Designing an antibody Fv against a Paenibacillus acyl carrier protein

The target is an acyl carrier protein from Paenibacillus: MDPSQQIRELIIEVTKLEQDTPFSPDLPLSELGLHSMRVVELIVKLETAFDIEISDDVTVEDFQTLQHIISLVEGILNE

The starting Fv, with its heavy chain (HC) and light chain (LC) each numbered sequentially: VH: EVQLVESGGGLVQPGGSLRLSCAASEFPFSRSIMSWVRQAPGKGLEWVSVIINKTMAVYADSVKGRFTISRDNSKNTLYLQMNSLRAEDTGVYYCARNDSGRFDYWGQGTLVTVSS VL: DIQMTQSPSSLSASVGDRVTITCQASQDIEDDLNWYQQKPGKAPKLLIFDASNLYTGVPSRFSASGSGTDFTFTISSLQPEDIATYYCHQAYSVPQTFGQGTRLEIK

Here is the predicted structure of the unmutated complex.
Amino acid sequence: MDPSQQIRELIIEVTKLEQDTPFSPDLPLSELGLHSMRVVELIVKLETAFDIEISDDVTVEDFQTLQHIISLVEGILNE
Amino acid sequence: EVQLVESGGGLVQPGGSLRLSCAASEFPFSRSIMSWVRQAPGKGLEWVSVIINKTMAVYADSVKGRFTISRDNSKNTLYLQMNSLRAEDTGVYYCARNDSGRFDYWGQGTLVTVSS
Amino acid sequence: DIQMTQSPSSLSASVGDRVTITCQASQDIEDDLNWYQQKPGKAPKLLIFDASNLYTGVPSRFSASGSGTDFTFTISSLQPEDIATYYCHQAYSVPQTFGQGTRLEIK
């Protein structure tokens, strides 16, 4: 499955949006309700889904938009 | 059934150090978000710290710089290193599993007393 | 930090009474609020999550409602085993914070 589609589905899950809710890859995810406790949950779901480890040098900026999260995950997968 | 068992509490002088342990069993510990929550005698619950994965952790302002949360996934064990202890750190320390923001399982607690 | 304020701090009621405890958040936390029961000398137990959902095995006399900033916890018919301190807890942001607790006694 395309990583961007998997990441989109996880964001929808943690923010409790309806399945297939459309949003731009550049939309600030705070506007979808991605508050700090949901970011914590999303990190664990991303690690499980992609079998990766997200390190402590990651910042709030890395979770600002779908595109940022895609870049984070793809960067780790290409290491 | 999920079990969390804390240990390492005791009596310590101000400025001293203690290391708490929490032995976990019967759940996938390495994929779980874990927290420490404390309770001063006769007082309410206070969140202390959360560890999200092997390295990512967040601390209450009251303990930041003095306490370090860590985990050893090979031993299914959560730790809290407490340095520069103060009288206000006295209390029962619980380890708890954080599942979707809620604390669904708690240990029995271990008592830390910071007194001259 | 989000501050959680419970009311009342303590109360006494008779077996069979309806008991209500309220919790107010210092900002909108949606439905990210949980309720715990703590009996003397014991660890807390999760009773209610996401404002209104009963945790597995929790008796149906327990219920809760609310969203945003104002939340209510209810015991429909108080039983002797319900003597405890009750805490609300926000799971909206880190640091997660608790109310100061409500101590419930039976007359």

All structures and changes in binding described here are computed predictions, and none has been measured.

1. What happens with HC Ile52 to Arg and LC Asp32 to Ser? HC Ile52 rests against target Val40 and Ile43, while LC Asp32 forms salt bridges with target Lys16 and Arg38 and a hydrogen bond with His35. Result: The variant ranks far lower, so the starting design stays. The arginine lies against target Ile43 and Val44, the serine only grazes His35, and HC Asn53 loses its hydrogen bond to the target Ile54 backbone. A long, charged side chain may suit this hydrophobic patch poorly, though either mutation could contribute.

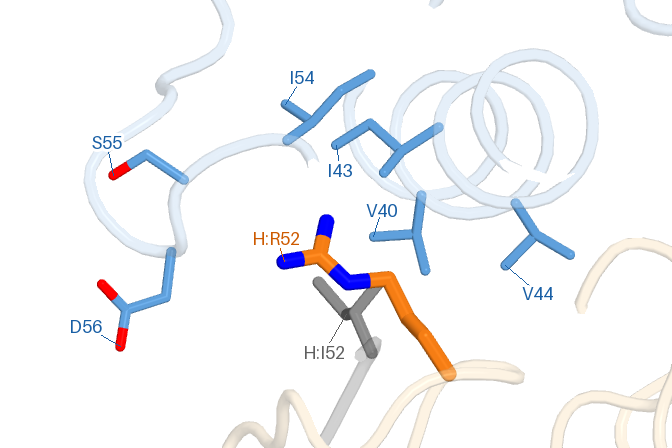
HC Ile52 to Arg, with the old side chain gray, the new one orange, and target Val40, Ile43, Val44 and Ile54 to Asp56 blue. The close-ups each come from a single predicted structure, whose polar contacts are dashed; the text counts only contacts that most of the models share.

2. How do HC Asn53 to Trp, LC Glu30 to Phe and LC Tyr92 to His fare? HC Asn53 hydrogen-bonds to target Glu47 and the Ile54 backbone, LC Glu30 pairs with target Arg38, and LC Tyr92 engages target His35 and Met37. Result: This combination is far inferior by the score and is dropped. The complex cannot be modelled reliably, so there are no new contacts to explain the fall.

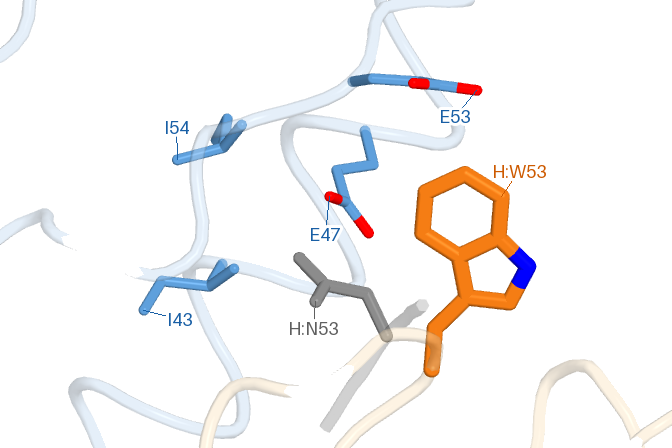
HC Asn53 to Trp, shown with target Ile43, Glu47, Glu53 and Ile54.

3. What about HC Ile52 to Leu, LC Asp31 to Ser and LC Asp32 to Pro? HC Ile52 touches target Val40 and Ile43, LC Asp31 skims target Lys16, and LC Asp32 engages target Lys16, His35 and Arg38. Result: It ranks far lower than the start. Leucine keeps the hydrophobic contacts and adds target Val44, but neither new LC residue makes lasting contact. HC Asn53 again loses its bond to target Ile54, and LC Asp50 parts from target Lys16. Leucine's different branching may shift its neighbours, or proline may distort the LC loop.

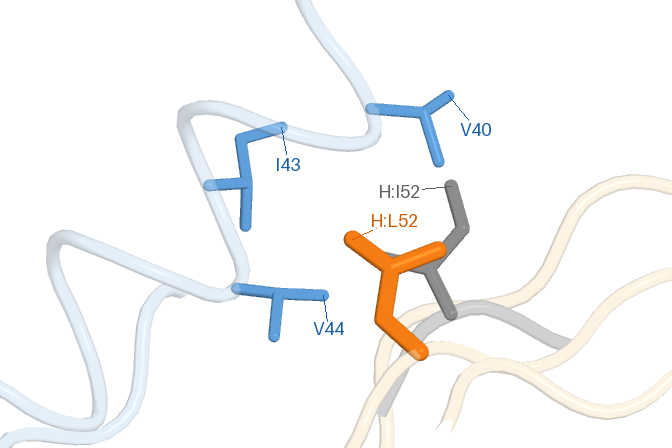
HC Ile52 to Leu, beside target Val40, Ile43 and Val44.

4. What follows from HC Thr55 to Ser with LC Tyr92 to Pro? The threonine leans on target Asp56. The tyrosine lies against target His35, and its backbone hydrogen-bonds to His35 and Met37. Result: By the score, the pair is far inferior to the start. Serine still meets target Asp56, and proline touches His35 while bonding through its backbone to Ser36 and Met37. However, target His35 loses its hydrogen bonds from LC positions 32 and 92, perhaps because proline's rigid ring reshapes the loop.

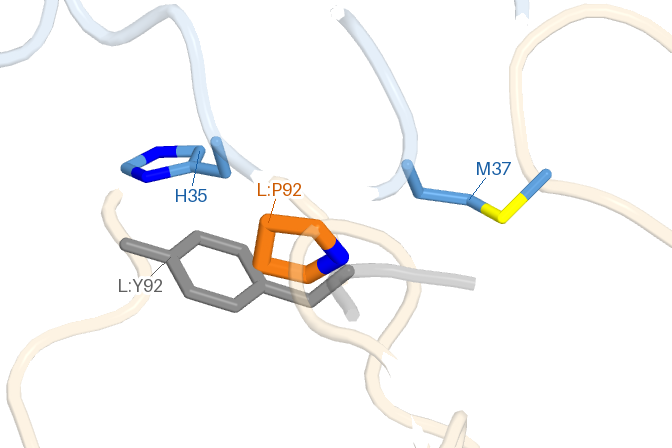
LC Tyr92 to Pro, with target His35 and Met37.

5. Does HC Lys54 to Thr make a difference? The lysine sits against target Glu53. Result: The variant ranks about level with the start and is not adopted. Threonine hydrogen-bonds to the same glutamate, which suggests that one polar contact can stand in for another here.

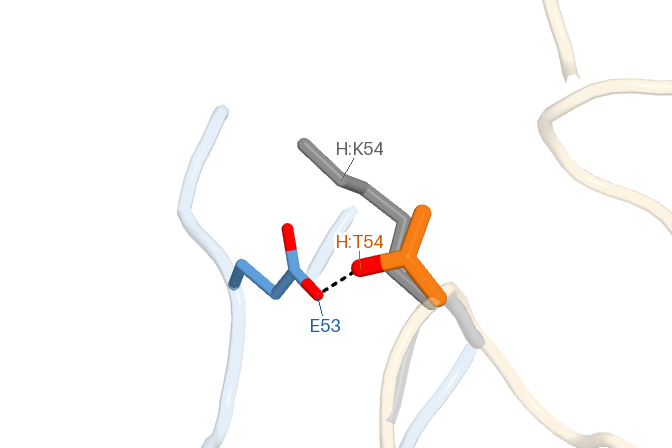
HC Lys54 to Thr, next to target Glu53.

6. Where do HC Ser100 to Arg, LC Glu30 to Asp and LC Gln96 to Arg lead? The serine brushes target Glu41, the glutamate pairs with target Arg38, and the glutamine rests on target Met37. Result: Together they rank far lower, leaving the start in place. HC Arg100 bonds to target Glu41 through its backbone, LC Asp30 hardly reaches target Arg38, and LC Arg96 stays on target Met37. LC Tyr92 loses its backbone bond to that methionine, so crowding by the larger LC Arg96 is one possible cause.

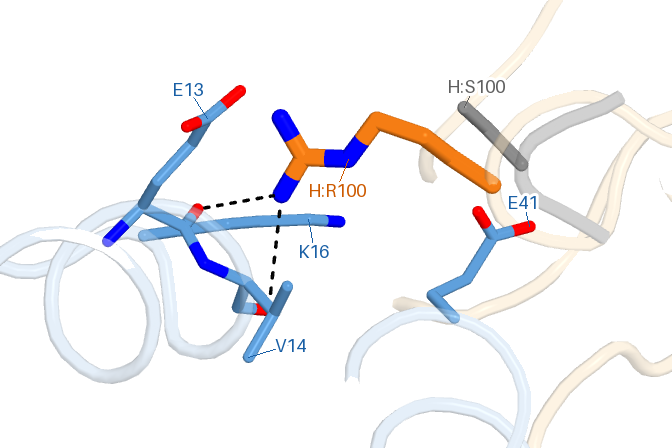
HC Ser100 to Arg, shown with target Glu13, Val14, Lys16 and Glu41.

7. What is the effect of HC Met56 to Ile with LC Pro95 to Leu? The methionine nestles against target Ile43, Ile54, Ser55 and Asp56, while the proline has no consistent target contact. Result: This variant ranks higher and becomes the best design so far. Isoleucine keeps the same partners, and leucine remains uninvolved. HC Thr55 gains a hydrogen bond to the target Asp56 backbone, and LC Val94 shifts from target Met37 to Ser36 and Val40. The less flexible isoleucine may steady its loop, or removing proline may let LC Val94 settle differently.

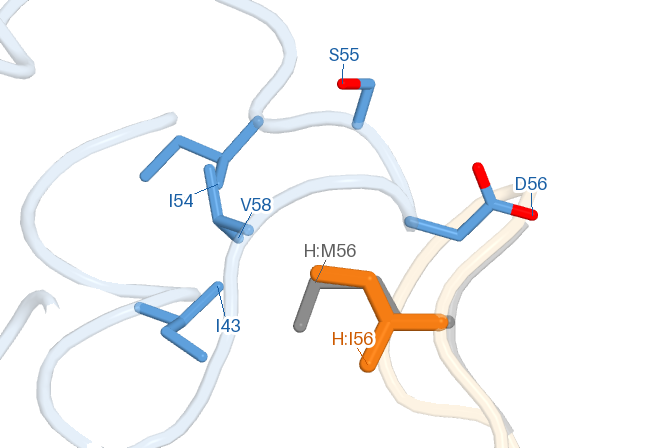
HC Met56 to Ile, among target Ile43, Ile54, Ser55, Asp56 and Val58.

8. How does this design respond to HC Asn53 to Val, LC Tyr92 to Ala and LC Ser93 to Tyr? The asparagine bonds to target Glu47 and Ile54, the tyrosine to His35 and Met37, and the serine lightly touches target Ser36 and Met37. Result: The variant proves far inferior by the score and is set aside. Valine touches target Glu47, but its side chain cannot hydrogen-bond, and both new LC residues lean on target His35. HC Lys54 loses a salt bridge to target Glu53 and HC Thr55 leaves target Asp56, suggesting that the asparagine helps anchor the whole loop.

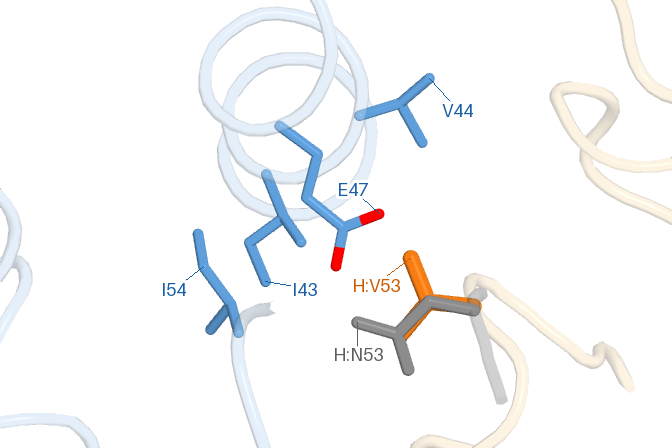
HC Asn53 to Val, with target Ile43, Val44, Glu47 and Ile54.

9. What do HC Thr55 to Glu and LC Val94 to Lys bring? The threonine bonds to the target Asp56 backbone, and the valine fits against target Ser36 and Val40. Result: They rank far lower than the best design so far. No trustworthy arrangement of the complex emerges, so any reason is a guess: glutamate might repel target Asp56, and lysine might fit badly beside hydrophobic Val40.

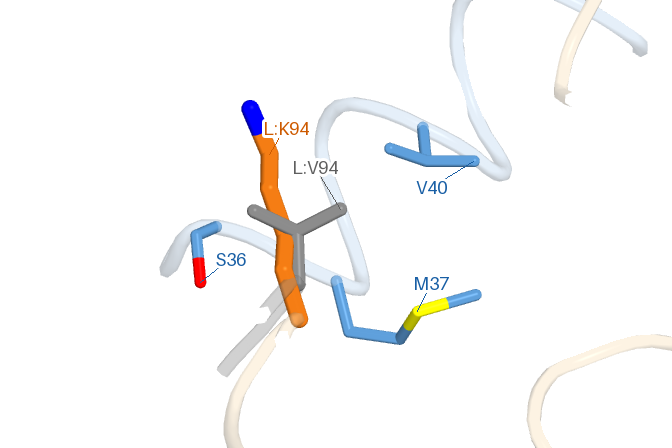
LC Val94 to Lys, shown with target Ser36, Met37 and Val40.

10. How does HC Ile52 to Arg do when paired with LC Ser93 to Thr? The isoleucine contacts target Val40 and Ile43, and the serine grazes target Ser36 and Met37. Result: The pair is far inferior by the score and is discarded. Threonine's contacts remain faint. Arginine keeps the hydrophobic contacts, adds target Val44 and forms a salt bridge with Glu47, but HC Asn53 loses its hold on target Glu47 and Ile54. The new salt bridge probably fails to repay the hydrogen bonds it displaces.

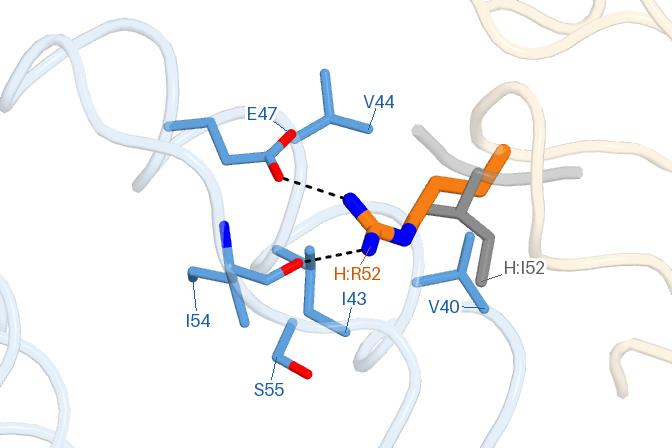
HC Ile52 to Arg, amid target Val40, Ile43, Val44, Glu47, Ile54 and Ser55.

11. What does HC Asn98 to Leu do alone? The asparagine only just reaches target Met37. Result: The variant is superior by the score and takes over as the best design so far. Leucine settles against the methionine, and the likely benefit is a hydrophobic partner for a hydrophobic side chain. Because nothing else is mutated, the credit belongs to this position.

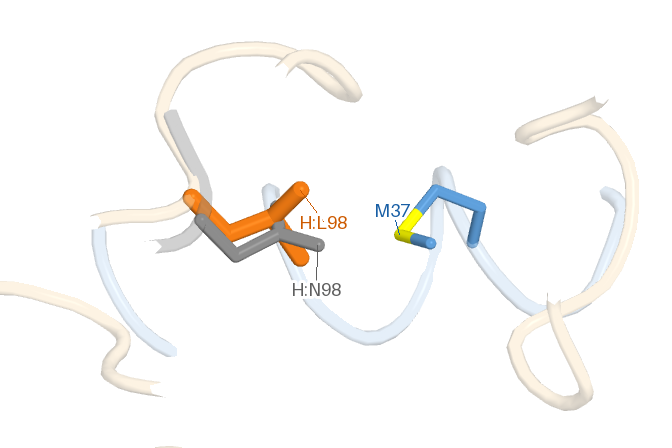
HC Asn98 to Leu, beside target Met37.

12. What comes of HC Arg31 to Lys with HC Ser100 to Asp? In the current design, the arginine forms a salt bridge with target Asp51 and the serine skims target Glu41. Result: The ranking is essentially unchanged, and the variant is not kept. Lysine merely brushes target Val44 and Thr48, while aspartate brings a negative charge near Glu41. Both changes seem tolerated, unless their effects cancel.

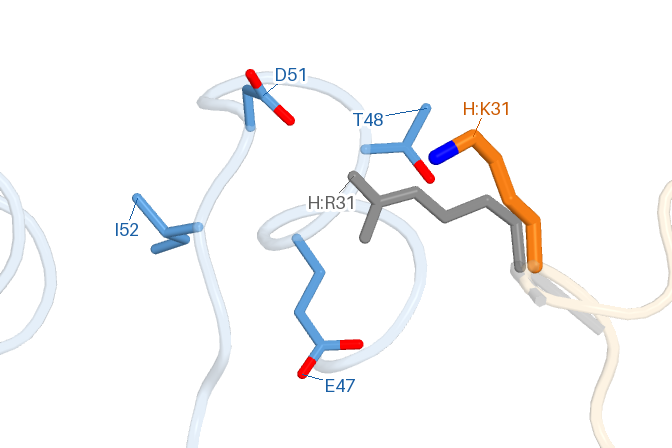
HC Arg31 to Lys, with target Glu47, Thr48, Asp51 and Ile52.

13. How about HC Arg31 to Val, HC Ile33 to Lys and HC Ser100 to Ala? The original residues meet target Asp51, Val44 and, faintly, Glu41, respectively. Result: This set ranks lower than the best design so far. Valine gives up the salt bridge, alanine's backbone bonds to target Glu41, and lysine lies across Val40 and Val44 to pair with Glu41. HC Ile52 loses touch with target Ile43. A charged residue may again be disturbing the hydrophobic patch, although its effect is not isolated.

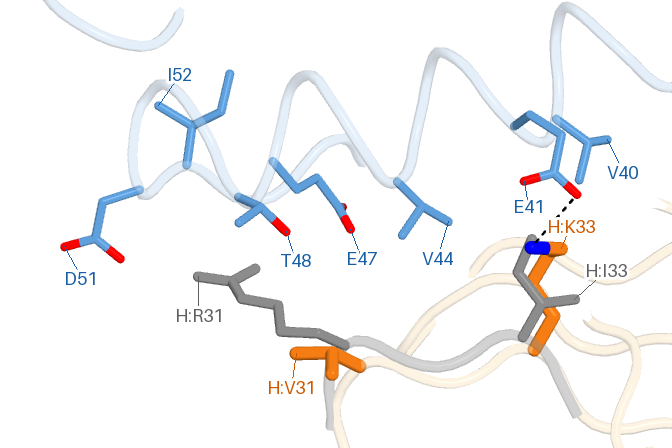
HC Ile33 to Lys and HC Arg31 to Val, with target residues including Val40, Glu41, Val44 and Asp51.

14. What happens on combining HC Ile52 to Val, HC Ser100 to Asp and LC Glu30 to Asp? The isoleucine sits on target Val40 and Ile43, the serine grazes target Glu41, and the glutamate pairs with target Arg38. Result: The combination ranks higher, and all three mutations carry forward. Valine preserves the hydrophobic contacts, HC Asp100 lies near the like-charged target Glu41, and LC Asp30 trades the salt bridge for a glancing contact with target His35. These contacts do not explain the gain, though valine may fit more easily by keeping isoleucine's beta branch with less bulk.

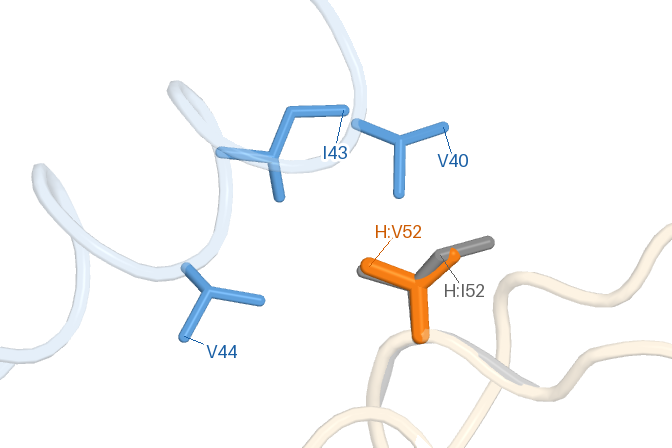
HC Ile52 to Val, next to target Val40, Ile43 and Val44.

15. How do HC Arg31 to Lys, HC Val58 to Tyr and LC Asp32 to Ala compare? The arginine now rests on target Thr48, the valine has no regular partner, and the aspartate engages target Lys16, His35 and Arg38. Result: Superior by the score, this variant replaces the best design so far. Lysine stays on target Thr48, tyrosine reaches Val40, and alanine scarcely meets His35. Target Lys16 gains a salt bridge with HC Asp100, though the positive HC Arg102 is also close. Added aromatic packing may help, and the new bridge may offset those lost.

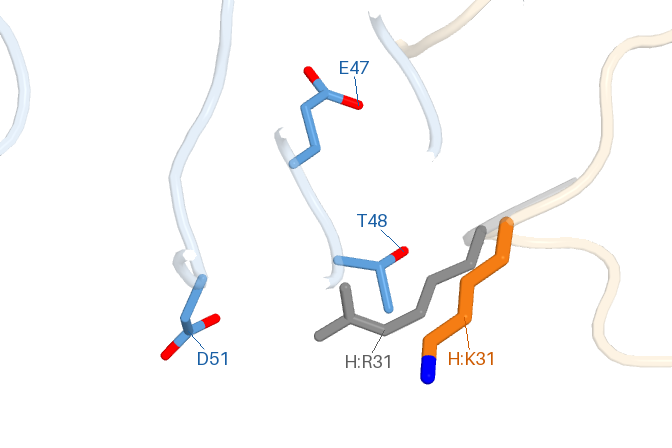
HC Arg31 to Lys, shown with target Glu47, Thr48 and Asp51.

Variant 15 is the best design overall and ranks far higher than the start. It carries HC Lys31, Val52, Ile56, Tyr58, Leu98 and Asp100, along with LC Asp30, Ala32 and Leu95, and its interface is predicted with confidence.

Its sequence: VH: EVQLVESGGGLVQPGGSLRLSCAASEFPFSKSIMSWVRQAPGKGLEWVSVIVNKTIAYYADSVKGRFTISRDNSKNTLYLQMNSLRAEDTGVYYCARLDDGRFDYWGQGTLVTVSS VL: DIQMTQSPSSLSASVGDRVTITCQASQDIDDALNWYQQKPGKAPKLLIFDASNLYTGVPSRFSASGSGTDFTFTISSLQPEDIATYYCHQAYSVLQTFGQGTRLEIK

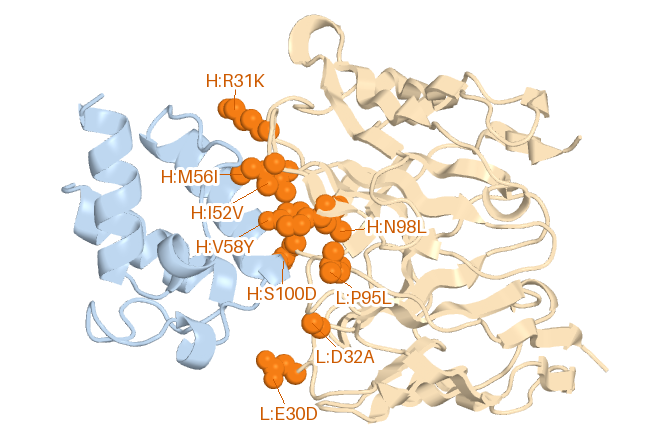
The final complex, with the target pale blue, the binder pale orange, and side chains that differ from the start as orange spheres.

What does this target want from a binder? The predictions favor hydrophobic cover for its helical residues Met37, Val40, Ile43 and Val44. The clearest evidence is HC Leu98 on target Met37. HC Ile33, Val52, Ile56 and Tyr58, with LC Val94, cover the rest, though they were tested only in combinations. At HC position 52, a compact, beta-branched side chain appears to fit best.

The predictions also favor keeping the surrounding hydrogen bonds: HC Asn53 to target Glu47 and Ile54, HC Thr55 to target Asp56, and the backbones of LC Tyr92 and Val94 to target His35, Ser36 and Met37. Salt bridges look more negotiable. HC position 54 accepts lysine or threonine, and the final design does without the bridges from LC positions 30 and 32, while LC Asp50 and HC Asp100 pair with target Lys16.

Judging from the combined mutations, the predictions argue against long, charged side chains at HC positions 33, 52 and 55 or LC positions 94 and 96, proline at LC positions 32 or 92, and anything that dislodges HC Asn53, even in exchange for a new salt bridge.